The target is a carrier domain-containing protein from Actinomycetes: MSVQNTFAGRVAATEIRALVTDILGVEVPGEGSFIGHGGDSFHAVVIVSRIEEQWGVEVEFLDVLNSTPDGLTETVNTALSGPAQQ

The starting binder is a nanobody of 124 residues: DVQLVESGGGLVQPGGSLRLSCAASGFTNDDYVMGWFRQAPGKEREFIGAILWNSGKTYYAVSEKGRFTISRDNSKNTLYLQMNSLRPEDTAVYYCAAEDIPSLGKPGEDYRYWGQGTLVTVSS

A model of the two together, with the target as the first chain:
Amino acid sequence: MSVQNTFAGRVAATEIRALVTDILGVEVPGEGSFIGHGGDSFHAVVIVSRIEEQWGVEVEFLDVLNSTPDGLTETVNTALSGPAQQ
Amino acid sequence: DVQLVESGGGLVQPGGSLRLSCAASGFTNDDYVMGWFRQAPGKEREFIGAILWNSGKTYYAVSEKGRFTISRDNSKNTLYLQMNSLRPEDTAVYYCAAEDIPSLGKPGEDYRYWGQGTLVTVSS
Repeated sequence: MSVQNTFAGRVAATEIRALVTDILGVEVPGEGSFIGHGGDSFHAVVIVSRIEEQWGVEVEFLDVLNSTPDGLTETVNTALSGPAQQ
Repeated sequence: DVQLVESGGGLVQPGGSLRLSCAASGFTNDDYVMGWFRQAPGKEREFIGAILWNSGKTYYAVSEKGRFTISRDNSKNTLYLQMNSLRPEDTAVYYCAAEDIPSLGKPGEDYRYWGQGTLVTVSS
């Protein structure tokens, strides 16, 4: 079975877009640049923290900075697949 | 009112070390992101790293990996930046910043607090 975490499933792109919108205070389209919509390092740090709280996965804050909501969704879902404990 | 006061800047030789402090006051809770930025002459302000005050978890810009360490003394509301292996390109004004996390998404307002900065000069 998979590695234990607080969430077992896939995260929808709409959930990540809502999180980003909540932290930045503006709507960011799925392919919209985080930085291009006013995101900075403090926003990215908080987004990483919220992803860890809500879905139990770690993502790099620079991946948030250099990403889009849809790209971040893929990053989160890749992390949810997690390496198997052997 | 929230106030941030940096200290500890100065002249240091290449390869040296320096510890910066940021004393914070006026916070009503611990739900803050705090961090360090720097601005070298003729360049844009650059993120160094941050700490989530509530948890103590730290985050760093890739360019600073391994040389700079962020820490805190929660009882004194003081943020630290330990800088090691300093190079001439680290010469800059270093700024402490803080932002109340619940306020991050509020439109039309700038809730980020800044200190006045402390100058670090790395030169032989």

The site is largely helical, comprising target residues D40 to E52, a patch from D22 to G25 and another from E58 to L62. At the start, binder V33, F37, F47, A50 and several CDR3 residues gather around target F42, while CDR2 lies along target V45 and V48. Numbering is sequential along each chain and follows no antibody scheme. All structures and binding outcomes here are computed predictions, not experimental measurements.

Each variant is compared with the baseline, the best design so far. The first substitution is Y59F, in CDR2; predicted binding is essentially unchanged. Phenylalanine keeps the tyrosine's contacts with target V45 and V48 and adds target F61. Neither the lost hydroxyl nor the extra contact appears to matter much, and tyrosine stays.

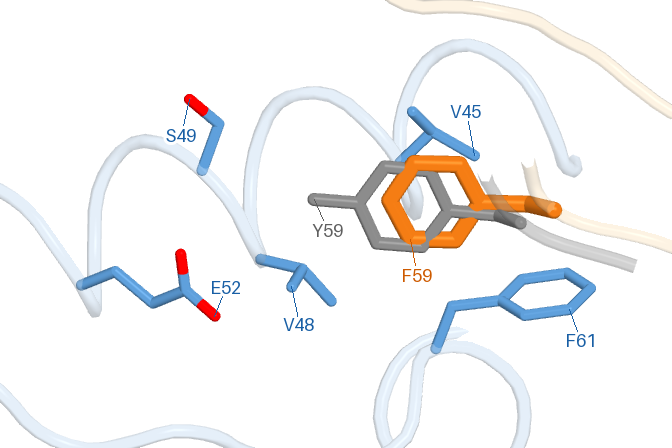
Y59F is shown beside target V45, V48, S49, E52 and F61, with the old side chain gray, the new one orange and target residues blue. Each close-up shows one of several predicted models, with close polar atoms joined by dashes; only those that persist from model to model count as bonds in the text.

Versus the baseline, the P107E variant is predicted to be about as good a binder. The CDR3 proline only grazes target G25, and glutamate finds no lasting partner. Little is lost or gained, and the substitution is not kept.

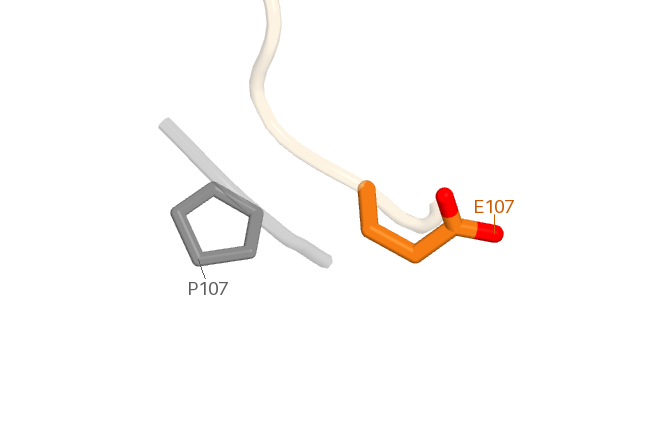
P107E is shown with the old binder laid onto the new pose and no target residue close enough to draw.

Introducing N29T leaves the computed affinity about the same. Neither side chain at this CDR1 position makes steady contact with the target, which probably explains the indifference. The starting design remains the baseline.

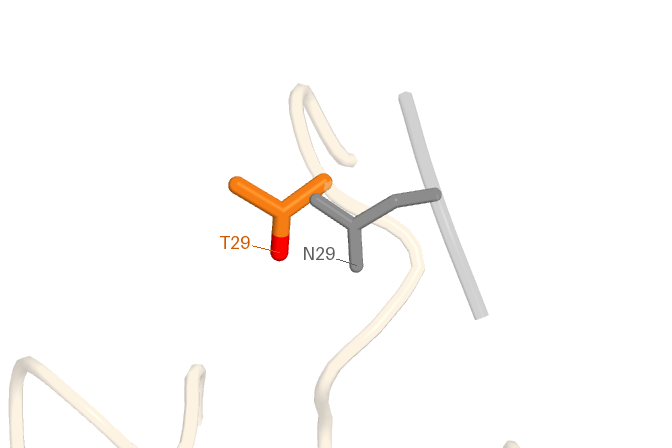
N29T is shown with no target residue close enough to draw.

With V33Y, the binder is expected to bind far more weakly than the baseline. Valine in CDR1 rests against target F42, whereas the tyrosine variant cannot be placed reliably on the target. A large ring plausibly crowds the space that F42 needs, and valine is retained.

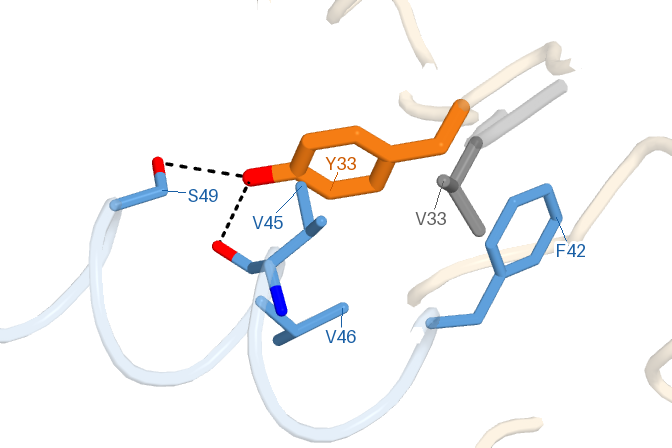
V33Y is shown with target F42, V45, V46 and S49.

For L52E, in CDR2, predicted binding deteriorates sharply. Leucine covers target V45; glutamate instead forms a hydrogen bond to target S49. Binder L104 also loses target H43, and binder G105 loses its backbone hydrogen bond to target I23. The new polar contact seems a poor exchange for hydrophobic packing, so leucine stays.

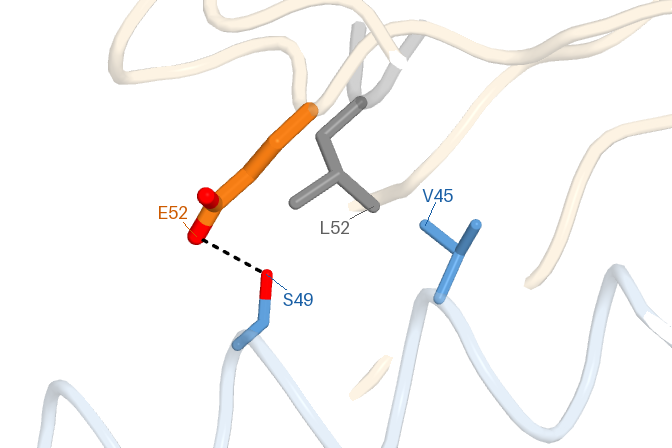
L52E is shown with target V45 and S49.

Against the baseline, the Y59G variant is modelled as the weaker binder and is set aside. The tyrosine's packing against target V45 and V48 dwindles to a glancing touch on V45, although binder L104 gains target F42. This nonpolar patch apparently needs a side chain over it, and glycine may also loosen the backbone.

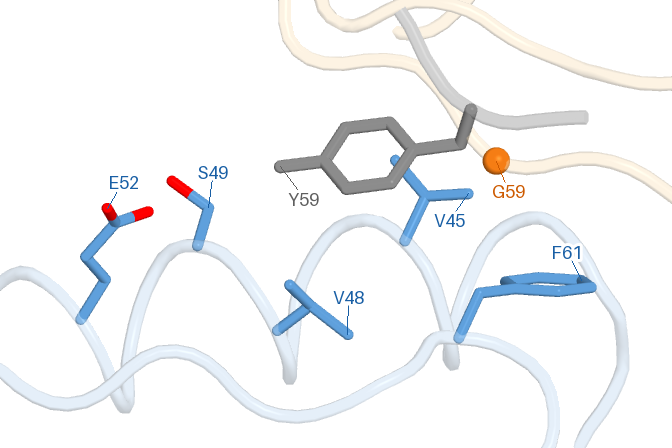
Y59G is shown with target V45, V48 and F61.

Introducing Y59V increases the predicted affinity. Valine retains target V45 and V48 and adds target F61, while binder F47 gains target V45 and binder L104 gains target F42. Phenylalanine also reaches F61, without benefit, so that contact alone is an unlikely explanation. A compact, branched side chain may let the surrounding surfaces fit more closely. This variant becomes the baseline.

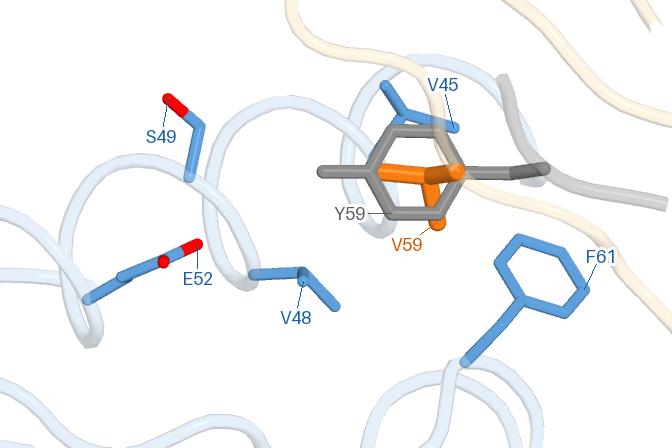
Y59V is shown with target V45, V48 and F61.

The L52W variant is computed to bind far more weakly than this baseline. Leucine now lies against target V45 and S49, but with tryptophan no dependable binding arrangement emerges. Hydrophobicity does not seem sufficient, perhaps because the indole is too bulky to fit against the helix. Leucine is kept.

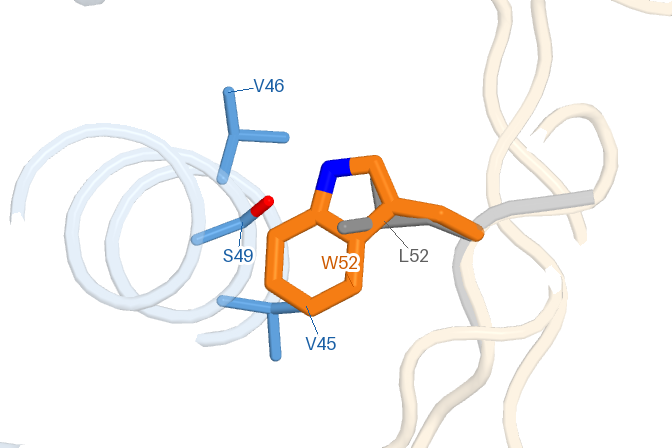
L52W is shown laid onto the earlier design's pose, with target V45, V46 and S49.

For L104D, in CDR3, modelled binding deteriorates. Leucine contacts target F42 and H43, with a backbone hydrogen bond to the latter, whereas aspartate holds no steady contact. Elsewhere, binder L52 gains target V46, and binder E99 comes near the similarly charged target D40. A short, charged side chain probably cannot replace the leucine's packing, and the baseline stands.

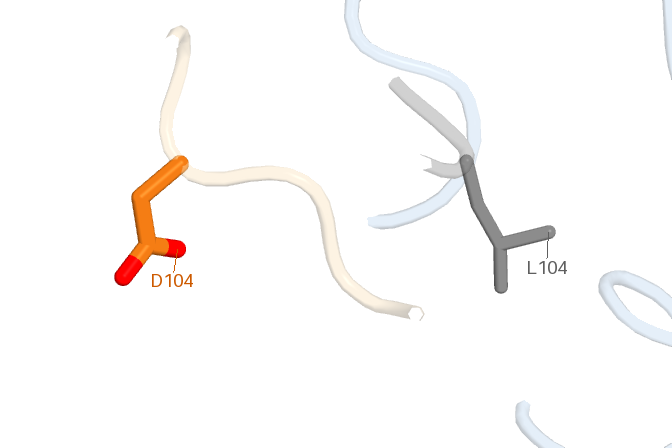
L104D is shown with the old binder laid onto the new pose and no target residue close enough to draw.

Versus the baseline, the R112Y variant is predicted to be the stronger binder. The CDR3 arginine forms a salt bridge with target D40 and touches target F42. Tyrosine lies against both and donates or accepts hydrogen bonds with D40 and the backbone of F42. Binder E109 also gains contact with target D40 and a hydrogen bond to target S41. A ring tipped with a hydroxyl seems well suited to the start of this helix, where backbone groups are available for bonding. R112Y joins Y59V in the baseline.

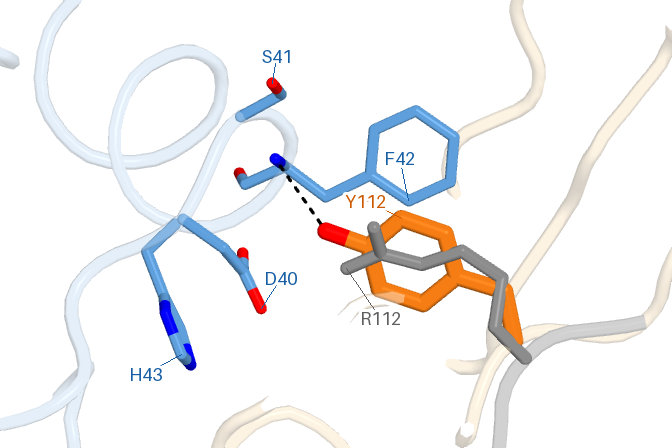
R112Y is shown with target D40, S41, F42 and H43.

Introducing A98S into CDR3 raises the computed affinity. Alanine and serine both merely brush target F42, so direct contacts do not explain the gain. Binder L104 shifts from target F42 to V46, binder G105 regains its backbone bond to target I23, binder E99 approaches target D40, and binder E109 releases target D40 and S41. Serine may act by adjusting the loop's shape. It is carried forward with Y59V and R112Y.

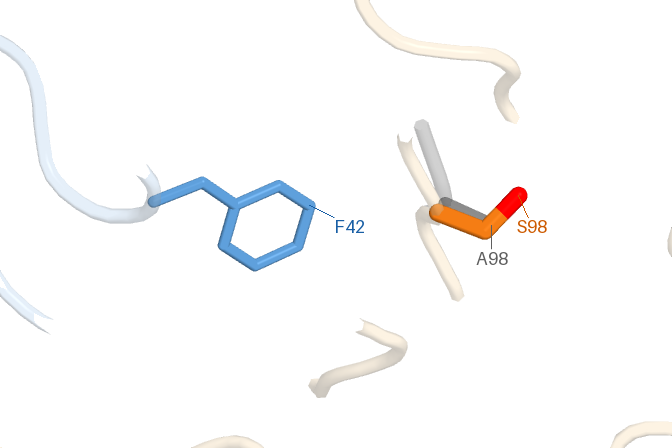
A98S is shown with target F42.

With L52K, the binder is expected to bind far more weakly than the baseline. The leucine's contacts with target V45 and S49 give way to a complex with no reliable geometry. Acidic, basic and bulky aromatic replacements all fare badly, suggesting a need for a medium-sized nonpolar side chain. Leucine remains.

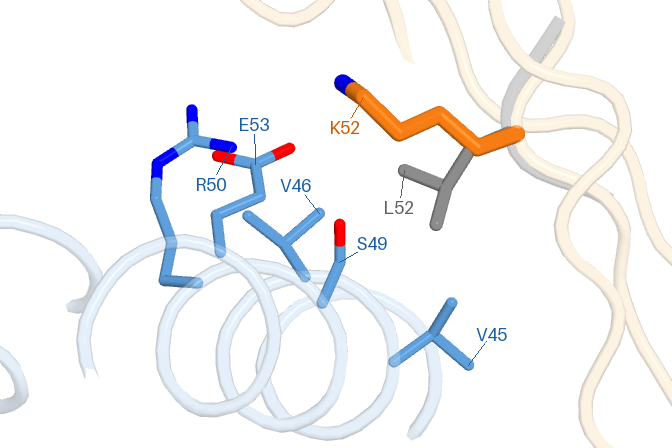
L52K is shown laid onto the earlier design's pose, with target V45, V46, S49, R50 and E53.

For the reversion V59Y, predicted binding deteriorates greatly. Tyrosine keeps target V45 and V48 but loses target F61, and binder L52 and K57 both part from target S49. This supports the inference that valine helps its CDR2 neighbours settle against the helix, and valine is retained.

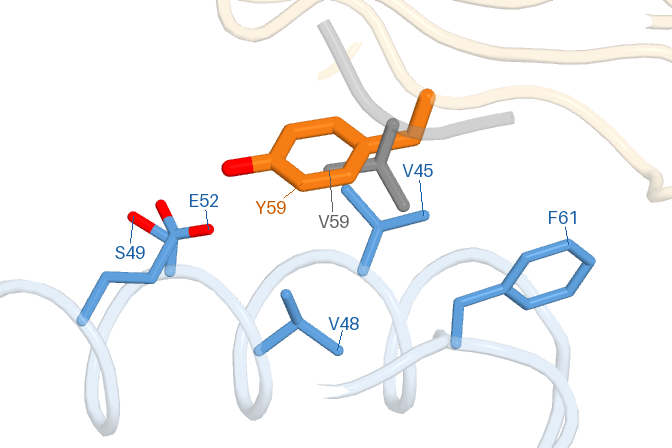
V59Y is shown with target V45, V48, S49 and F61.

Against the baseline, the Y112L variant is modelled as the weaker binder. Leucine still touches target F42 but gives up the contacts with target D40 and the hydrogen bonds to the backbone of target S41 and F42. Binder D110 also loses its bond to target H43. Nonpolar contact apparently supplies only part of what tyrosine offers, so tyrosine stays.

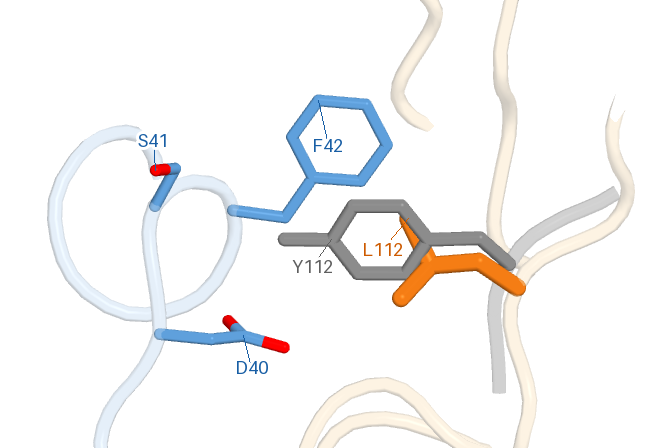
Y112L is shown with target D40, S41 and F42.

Introducing D110L into CDR3 decreases the predicted affinity. Aspartate sits near the like charge of target D40 but forms a hydrogen bond to target H43; leucine has no stable partner. Binder L52 also loses target S49, and binder L104 trades target V46 for F42. The lost interactions may outweigh any relief from repulsion, and aspartate is kept.

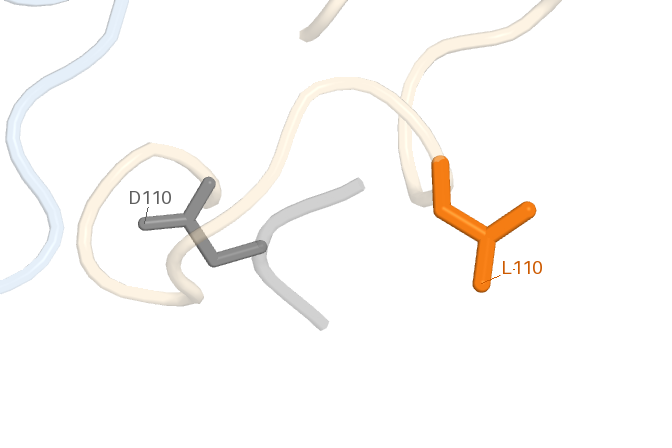
D110L is shown with the old binder laid onto the new pose and no target residue close enough to draw.

The reversion Y112R is computed to bind far more weakly than the baseline and is not adopted. Arginine restores the salt bridge with target D40 and still touches target F42, but lacks the tyrosine's bonds to the target backbone. Binder F37, K57 and G105 also lose their links to target S41, E58 and I23, respectively. Fit and hydrogen bonding appear to count for more here than complementary charge.

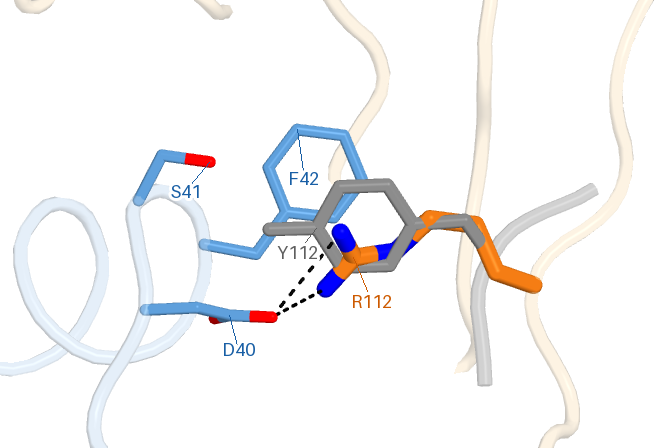
Y112R is shown with target D40, S41 and F42.

The best design overall carries Y59V, A98S and R112Y. Its interface is modelled with confidence, and it is predicted to bind far better than the starting nanobody.

Its sequence is: DVQLVESGGGLVQPGGSLRLSCAASGFTNDDYVMGWFRQAPGKEREFIGAILWNSGKTVYAVSEKGRFTISRDNSKNTLYLQMNSLRPEDTAVYYCASEDIPSLGKPGEDYYYWGQGTLVTVSS

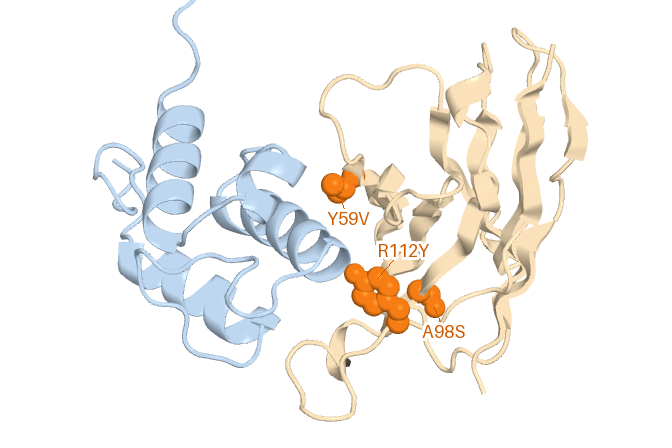
The whole final complex is shown with the target pale blue, the binder pale orange and the side chains introduced by Y59V, A98S and R112Y as orange spheres.

The predictions favor a binder that encloses target F42 and covers the adjacent nonpolar surface at target V45, V46, V48 and F61. Binder V33, F37, F47 and A50 help form the enclosure, and position 33 appears to need a small side chain. Along the helix, the preferred binder residues are aliphatic: leucine at 52 and 104, and compact valine at 59.

At the polar edge, the predictions favor binder Y112, which reaches target D40 and the neighbouring backbone, and binder D110, which bonds to target H43. Binder S98 helps, probably indirectly. The salt bridges from binder K57 to target E52 and E58 and the backbone bond from binder G105 to target I23 also belong to the interface, though neither position is tested by substitution. The changes to avoid in the binder are a large ring at 33 or 52, charge at 52, aspartate at 104, glycine or a return to tyrosine at 59, and the loss of the hydrogen bonds made by D110 and Y112, even to remove a like charge or gain a salt bridge.